The target is a DUF6894 family protein from Pararhizobium haloflavum: MPIYYFDTIEDTELFPDDEGVELQHADEAEAMARHALADLIRERLLDNHLGSLVIEIRDEQDEPLARFVLTSARVGFNRT

The starting binder is a 121-residue nanobody: EVQLVESGGGLVQPGGSLRLSCAASGSIRRIIYSAWYRQAPGKGRELVAGISSDGETYYADSVKGRFTISRDNAKNTLYLQMNSLRPEDTAVYYCAFLGFKGSGLTFSLYWGQGTLVTVSS

Predicted structure:
């Protein structure tokens, strides 16, 4: 059964996954990455923490399969 | 530390039902995915069913329509309802939880010790 690794990058800080998860298909790994990213962005927005969130999926051969990127920012506008 | 404890295994006749439970003690920050795996004697471990944090479920083809995965988030308890059991369902069943380790953003997979299910006449 294939093993997938989920690395998280918050701004410039890397949180590598050294354990991996046994999953039947890559589609499951991608769905998990999207769910995790959605949960993380919710927490960061509620905590007024803007920036970059990335989850990258690697296989057993250390090959990147997919990267999900979210960036959040506050853009101010003049009120005149 | 996190400990997962499975229960509900046992001996059952073909066509019977069992309900497996998996309770988590300790804290796993942000449980993203929970699943049941099984390992038959002399075979590799295989995914049986999984459930995401938003309730989306996944099933192996061999159990689709017979097994139902569910989770009680308030109790951090994972369930597997197994109906119409067959001899080929005989295996040790393991629960697994995927979450973040400690206060960081490192993914970690937590495993139970397993509960034996035997289906025989």
């Amino acid at each position: 059964m294939p093993i997938y690794y989920f690395d998280t990058i918050e701004d410039t800080e890397l949180f590598p996954d050294d354990e991996g998860v046994e999953l039947q298909h890559a589609d499951e790994a991608e769905a998990m990455a999207r769910h995790a990213l959605a949960d993380l962005i919710r927490e960061r927005l509620l905590d007024n923490h803007l920036g970059s969130l990335v989850i990258e999926i690697r296989d057993e051969q250390d090959e990147p399969l997919a990267r999900f990127v979210l960036t959040s920012a506050r853009v101010g506008f003049n009120r005149t | 530390e996190v400990q997962l404890v499975e229960s509900g295994g046992g001996l059952v006749q073909p066509g019977g039902s069992l309900r497996l439970s998996c309770a988590a003690s300790g804290s796993i920050r942000r449980i993203i995915y929970s699943a049941w795996y099984r390992q038959a004697p002399g075979k590799g471990r295989e995914l049986v069913a999984g459930i995401s944090s938003d309730g989306e479920t996944y099933y192996a083809d061999s159990v689709k329509g017979r097994f139902t995965i569910s989770r009680d988030n308030a109790k951090n308890t994972l369930y597997l309802q197994m109906n119409s059991l067959r001899p080929e369902d005989t295996a040790v069943y393991y629960c697994a939880f995927l979450g973040f380790k400690g206060s960081g953003l490192t993914f970690s997979l937590y495993w139970g010790q397993g509960t034996l299910v035997t289906v025989s006449s």

The site combines a helical face of the target, bearing Met32, His35, Ala36, Asp39 and Leu40, with strand residues including Phe6, Thr8, Phe15 and Ile55, and an acidic loop around Glu19. The binder's CDR1 and CDR2 loops meet the helix, while CDR3 reaches across to the strands and loop. Numbering is sequential along each chain and follows no antibody scheme.

All structures and outcomes described here are computed predictions, and none is a laboratory measurement. Each variant carries replacements in the binder and is built on, and compared with, the best design so far, called the reference.

## Positions 54 and 107

Asp54Pro + Phe107Tyr alters a CDR2 residue resting on target His35 and a CDR3 ring lying against target Phe6, Ala36 and Ile55. The variant shows far poorer predicted binding, with no reliable pose. Proline may distort CDR2, or the added hydroxyl may suit the nonpolar patch badly.

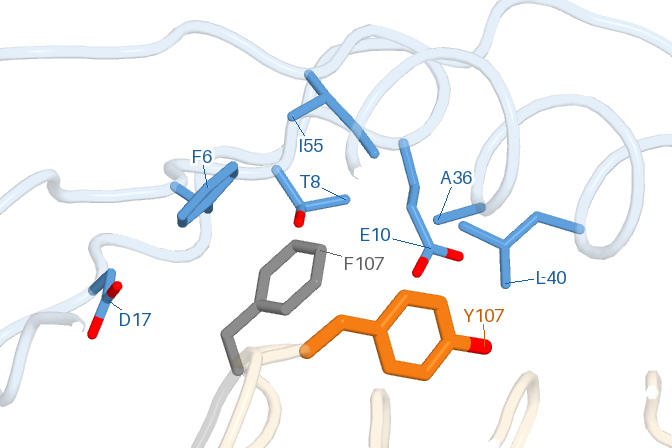
Phe107Tyr is shown near target Phe6, Ala36 and Ile55, with the old side chain gray, the new one orange and target residues blue. These views use one predicted model apiece and draw its polar contacts as dashes; the description keeps to bonds found in a majority of the models.

## Positions 104 and 109

Gly104 grazes target Phe15, while Leu109 contacts target Val21 and hydrogen-bonds through its backbone to Glu19. Gly104Ser + Leu109Ile yields a binder predicted to grip about as firmly as the reference, which is retained. Ser104 still grazes Phe15, Ile109 trades the leucine's contacts for packing against Glu19, and binder Ile32 gains target Asp39. These changes may roughly cancel.

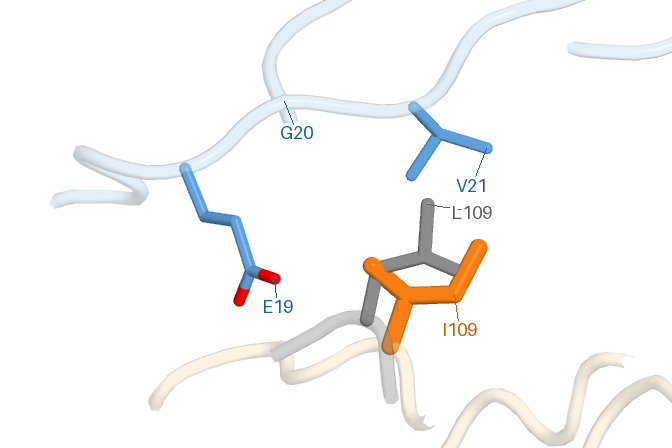
Leu109Ile is shown beside target Glu19, Gly20 and Val21.

## Positions 54, 56 and 100

Asp54Tyr + Glu56Thr + Phe100Val replaces two acids, one against target His35 and one just reaching it, and a ring on target Leu40. The combination reduces predicted affinity, and the binder's placement becomes uncertain. Valine may be too short to reach Leu40, although the CDR2 replacements could also be responsible.

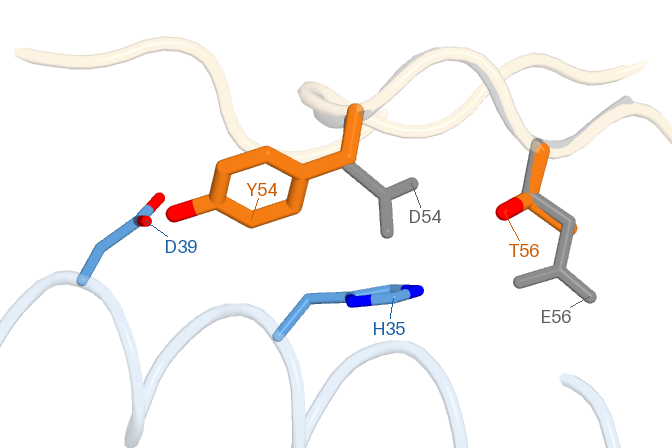
Asp54Tyr + Glu56Thr is laid onto the reference pose near target His35 and Asp39.

## Positions 105, 107 and 109

Leu105 lies against target Thr8, Glu10 and Phe15, Phe107 against the Phe6 patch, and Leu109 against Val21. Introducing Leu105Phe + Phe107Leu + Leu109Val is expected to lower binding. Phe105 adds target Leu40 and Arg44, Leu107 keeps only Phe6, and Val109 preserves the earlier contacts. Binder Ser108 loses its hydrogen bond to target Glu19. The loop may fit less well overall, but no single cause is isolated.

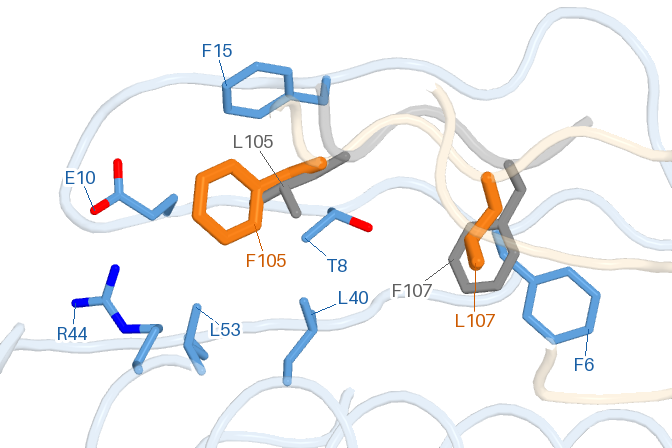
Leu105Phe + Phe107Leu is shown with target Phe6, Thr8, Phe15, Leu40 and Arg44.

## Positions 33 and 108

Tyr33Phe + Ser108Pro removes hydroxyls from a ring touching target Leu23 and Met32 and from the serine bonded to target Glu19. This binder is a weaker predicted hit than the reference and cannot be placed confidently. Either hydroxyl may matter, or proline may constrain CDR3 unfavorably.

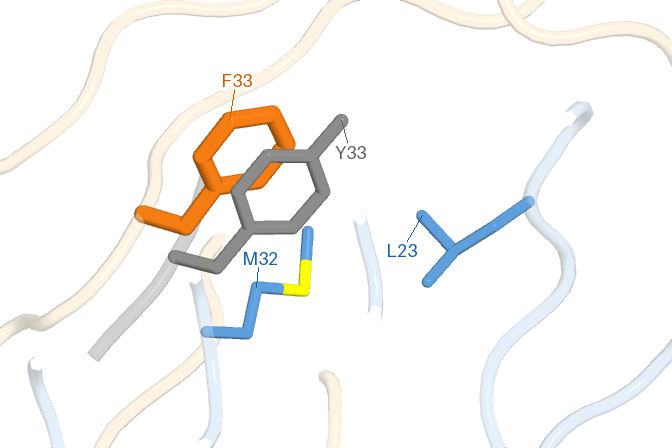
Tyr33Phe is shown beside target Leu23 and Met32.

## Positions 32 and 98

Ile32 rests on target Ala36, and Leu98 lightly touches target Val21 and Met32. The Ile32Leu + Leu98Glu variant shows much poorer modelled binding. No dependable pose emerges. A carboxylate beside nonpolar side chains is a plausible cost, as is the altered branching at position 32.

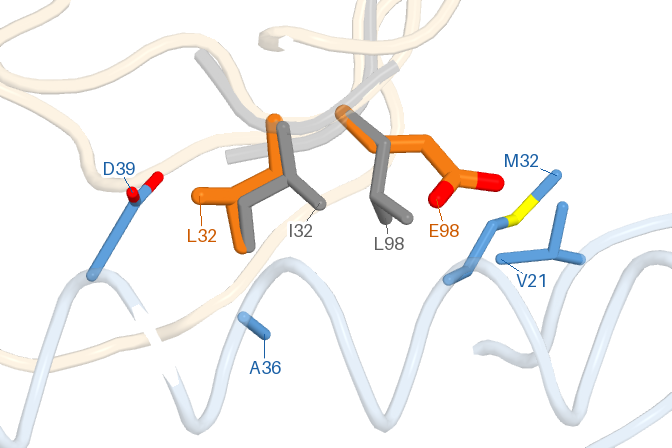
Ile32Leu + Leu98Glu is laid onto the reference pose near target Val21, Met32, Ala36 and Asp39.

## Positions 33 and 107

Tyr33Gln + Phe107Asp removes the rings contacting target Leu23 and Met32 and the Phe6 patch. It yields a binder predicted to grip far less firmly, without a settled pose. The likely penalty is lost hydrophobic packing, compounded by the cost of stripping water from aspartate.

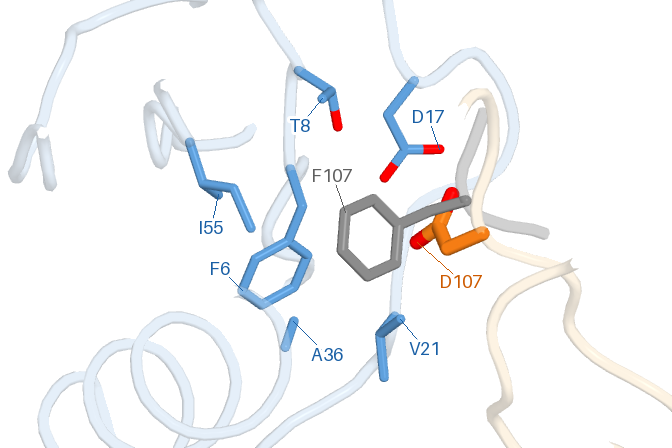
Phe107Asp is shown among target Phe6, Asp17, Ala36 and Ile55.

## Positions 104 and 105

Gly104Arg + Leu105Ala changes the glycine bordering target Phe15 and the leucine spanning target Thr8, Glu10 and Phe15. The pair sharply reduces computed affinity and leaves the pose unresolved. Alanine probably covers too little of the strand surface, and arginine may be hard to accommodate in the loop.

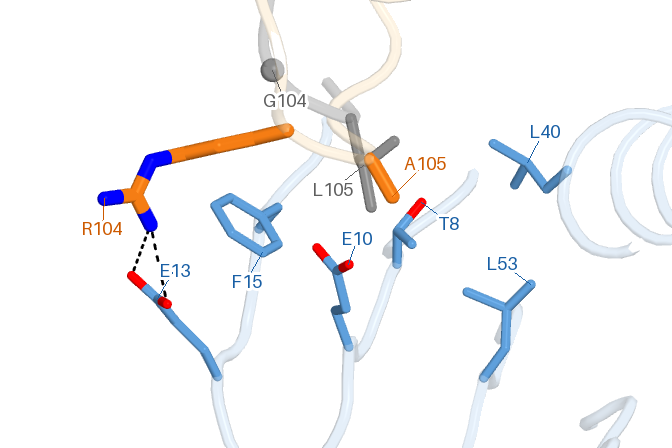
Gly104Arg + Leu105Ala is shown near target Thr8, Glu10 and Phe15.

## Positions 29 and 100

Arg29 forms a salt bridge with target Glu43, and Phe100 leans on target Leu40. Introducing Arg29Ser + Phe100Trp is predicted to raise binding greatly, and this variant becomes the reference.

Ser29 makes no lasting contact, whereas Trp100 covers target Ala36 and Leu40 and hydrogen-bonds to Asp39. The pose shifts: binder Ile32 and Ser53 also engage Asp39, Tyr33 gains target His35 and leaves Leu23, and Arg30 stops packing against the helix. Tryptophan probably suits this spot because its broad ring carries an NH donor, serving both the nonpolar surface and the neighboring acid. Its effect is not separated from that of Ser29.

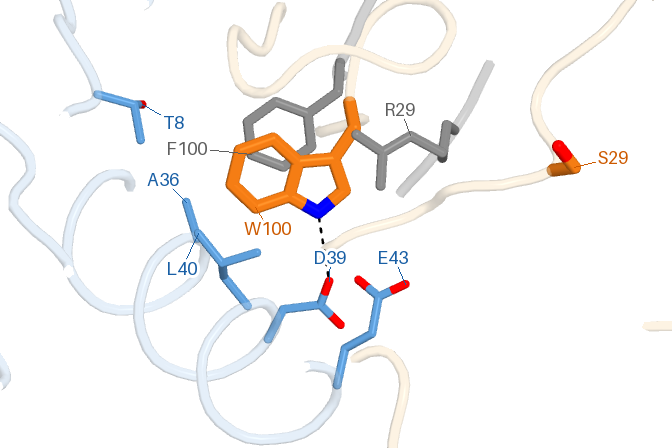
Arg29Ser + Phe100Trp is shown with target Ala36, Asp39, Leu40 and Glu43.

## Positions 32 and 105

Ile32 now contacts target His35, Ala36 and Asp39, while Leu105 covers the strands and Leu40, its backbone bonded to target Thr8. The binder with Ile32Asn + Leu105His is a far weaker predicted hit. In a shifted pose, Asn32 only brushes His35, and His105 hydrogen-bonds to target Glu10 but loses Thr8 and Leu40. Binder Ser53 and Trp100 both lose their bonds to Asp39. One new polar contact apparently cannot repay these losses.

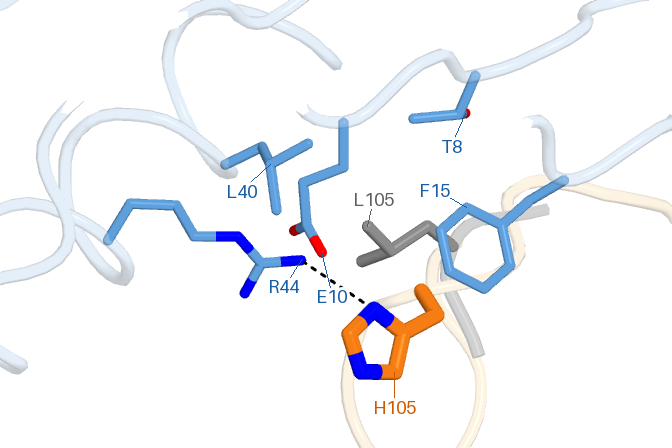
Leu105His is shown with target Thr8, Glu10, Phe15 and Leu40.

## Positions 58 and 98

Tyr58 sits against target His35, and Leu98 against target Met32. The Tyr58Gly + Leu98Tyr variant shows poorer predicted binding. Gly58 makes no stable contact, and although Tyr98 still meets Met32, binder Leu109 no longer does. The cost may come from uncovering His35 or from crowding around Met32.

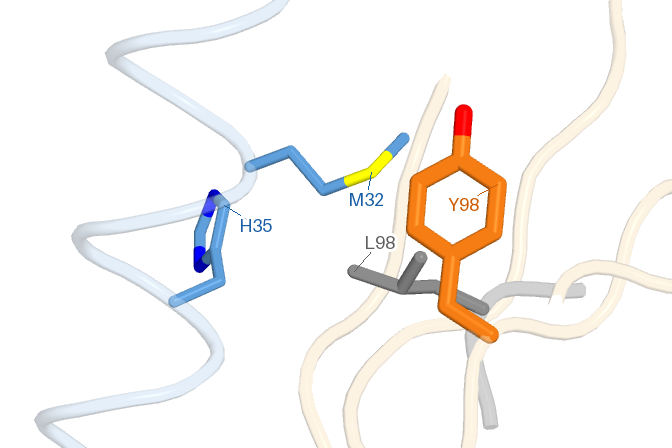
Leu98Tyr is shown beside target Met32 and His35.

## Positions 32 and 33

Ile32Lys + Tyr33Asn replaces the CDR1 pair that together covers target His35, Ala36 and Asp39. It yields a binder expected to grip much less firmly, with no trustworthy placement. Although lysine could in principle pair with Asp39, this stretch of helix seems to prefer nonpolar packing.

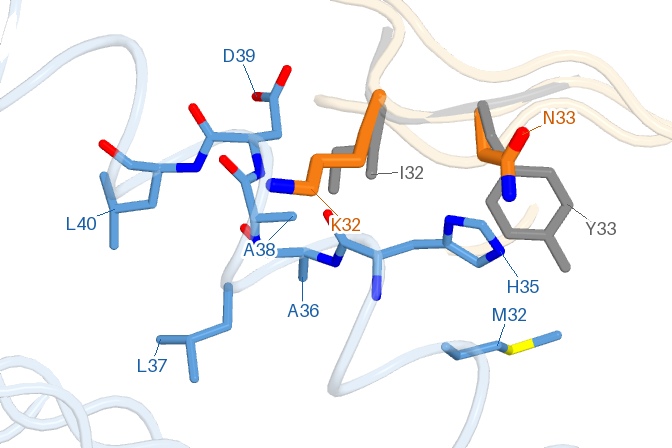
Ile32Lys + Tyr33Asn is laid onto the reference pose near target His35, Ala36 and Asp39.

## Positions 33, 104 and 109

Tyr33 contacts target His35, Gly104 skims Phe15, and Leu109 lies on target Val21 and Met32. Tyr33Lys + Gly104Ile + Leu109Arg greatly reduces predicted affinity. The binder docks differently, with Lys33 forming salt bridges to target Glu43 and Asp47, Ile104 on target Ala36 and Ile55, and Arg109 disengaged. Putting charges at two packing positions may undermine the previous arrangement.

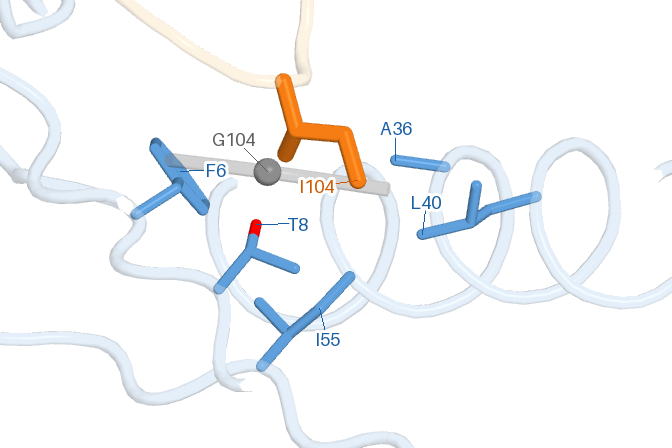
Gly104Ile is shown near target Phe6, Ala36 and Ile55, with the reference laid onto the new pose.

## Positions 106 and 107

Thr106 touches target Phe15, and Phe107 still meets target Phe6, Ala36 and Ile55. Introducing Thr106Ile + Phe107Ser is predicted to lower binding severely. No reliable pose remains. Serine is probably too small and polar for that patch, though Ile106 may contribute.

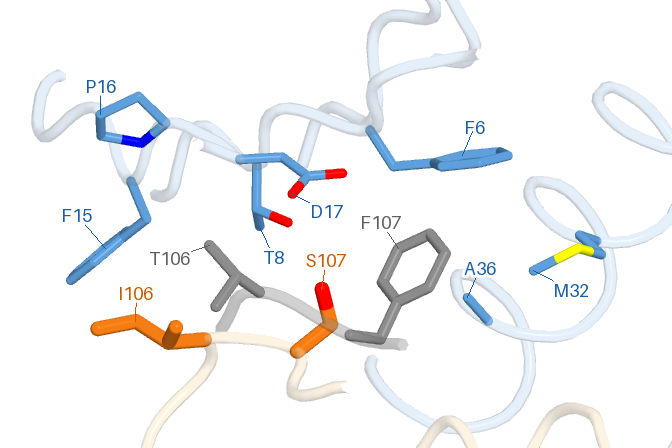
Thr106Ile + Phe107Ser is shown with target Phe6, Phe15, Asp17 and Ala36.

## Positions 33 and 99

Tyr33Val + Gly99Lys changes the ring on target His35 and a glycine without a steady target partner. This binder is a much weaker computed hit, and its position is uncertain. Valine may fail to replace the ring's packing, but this variant alone cannot separate the two replacements.

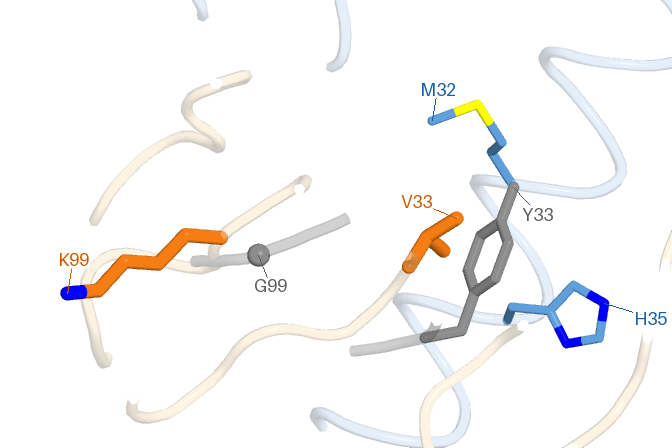
Tyr33Val + Gly99Lys is shown near target Met32 and His35.

## Positions 54, 58 and 107

Asp54 now has no stable contact, Tyr58 rests on target His35, and Phe107 occupies the Phe6 patch. The Asp54Ser + Tyr58Phe + Phe107Ile variant shows better predicted binding and becomes the reference.

Ser54 just reaches target Arg42, Phe58 keeps His35, and Ile107 retains only Phe6. Binder Thr106 leaves target Phe15 to lie against Asp17 and hydrogen-bond to the Pro16 backbone. The gain may reflect this resettling of CDR3, or the removal of a negative charge facing an acidic target.

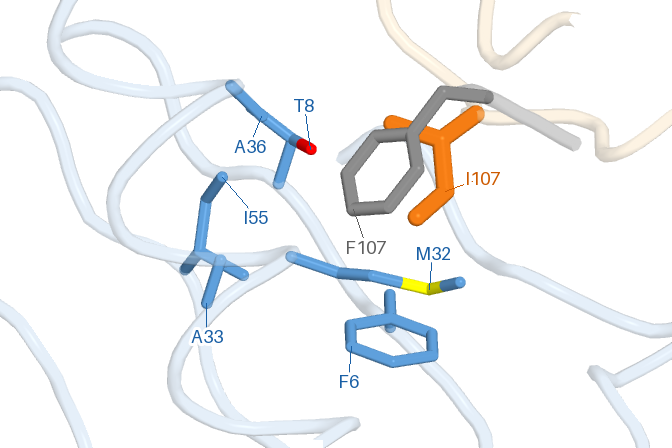
Phe107Ile is shown among target Phe6, Ala36 and Ile55.

## Positions 98 and 104

Leu98Val + Gly104Arg alters the leucine on target Met32 and the glycine at the edge of target Phe15. It yields a binder modelled to grip far less firmly. Both positions keep their contacts, but binder Thr106 loses target Pro16 and Asp17, while Arg30 gains salt bridges to target Asp39 and Glu43. CDR3 may be disturbed, though the contacts hardly explain so large a drop.

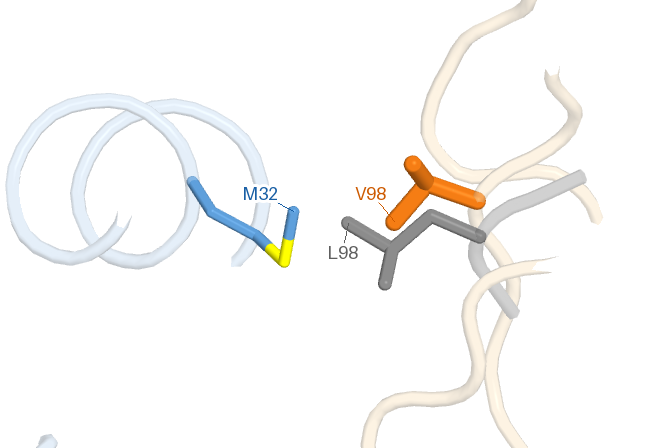
Leu98Val is shown beside target Met32.

## Positions 99 and 102

Gly99Lys + Gly102Asp replaces two CDR3 glycines, neither in steady contact with the target. The pair enhances predicted affinity and is carried forward. Neither new side chain engages the target consistently, and binder Thr106 loses its bond to target Pro16, so the contacts do not explain the gain. A less flexible loop is one possibility.

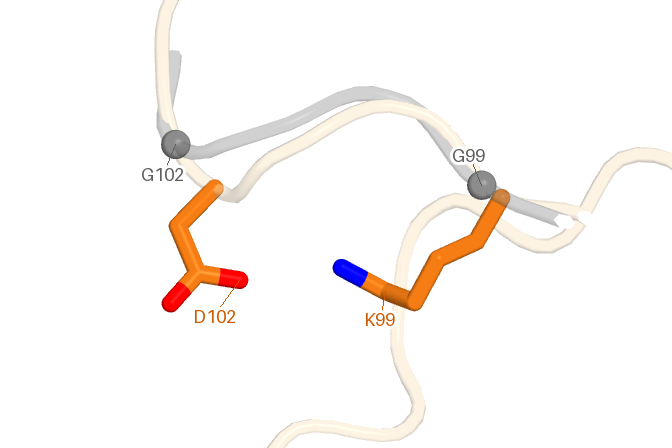
Gly99Lys + Gly102Asp is shown with no target residue close enough to be drawn.

## The resulting design and the target's preferences

The best design carries Arg29Ser + Asp54Ser + Tyr58Phe + Gly99Lys + Phe100Trp + Gly102Asp + Phe107Ile. It is predicted to bind far better than the starting nanobody, through a confidently modelled interface.

Its sequence is: EVQLVESGGGLVQPGGSLRLSCAASGSISRIIYSAWYRQAPGKGRELVAGISSSGETFYADSVKGRFTISRDNAKNTLYLQMNSLRPEDTAVYYCAFLKWKDSGLTISLYWGQGTLVTVSS

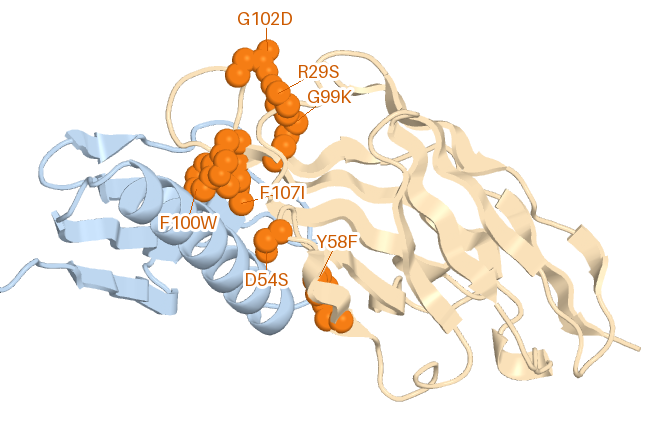
The final complex is shown with the target pale blue, the binder pale orange and side chains that differ from the start as orange spheres.

Along the target helix, the predictions favor nonpolar packing supported by hydrogen bonds to Asp39. Binder Trp100 supplies both, Ser53 adds another bond, and Ile32 covers target His35, Ala36 and Asp39. Aromatic rings at binder positions 33 and 58 meet His35, and the hydroxyl at 58 appears dispensable. A small, neutral Ser54 fits beside target Arg42.

Across the rest of the site, they favor aliphatic CDR3 side chains. Leu105 covers target Thr8, Glu10, Phe15 and Leu40 while bonding to Thr8 through its backbone. Ile107 meets target Phe6, Leu98 and Leu109 share target Met32, and Leu109 also reaches Val21. At the acidic loop, binder Thr106 contacts target Asp17, and binder Lys101 pairs with Glu19.

The predictions argue against polar or charged replacements at binder positions 32, 33, 98, 105, 107 and 109, against much smaller side chains at 33, 58, 100 and 105, and against arginine at 104. New charges appear better tolerated at 99 and 102, outside the contact surface. Because every variant combines replacements, these preferences for individual positions remain inferences.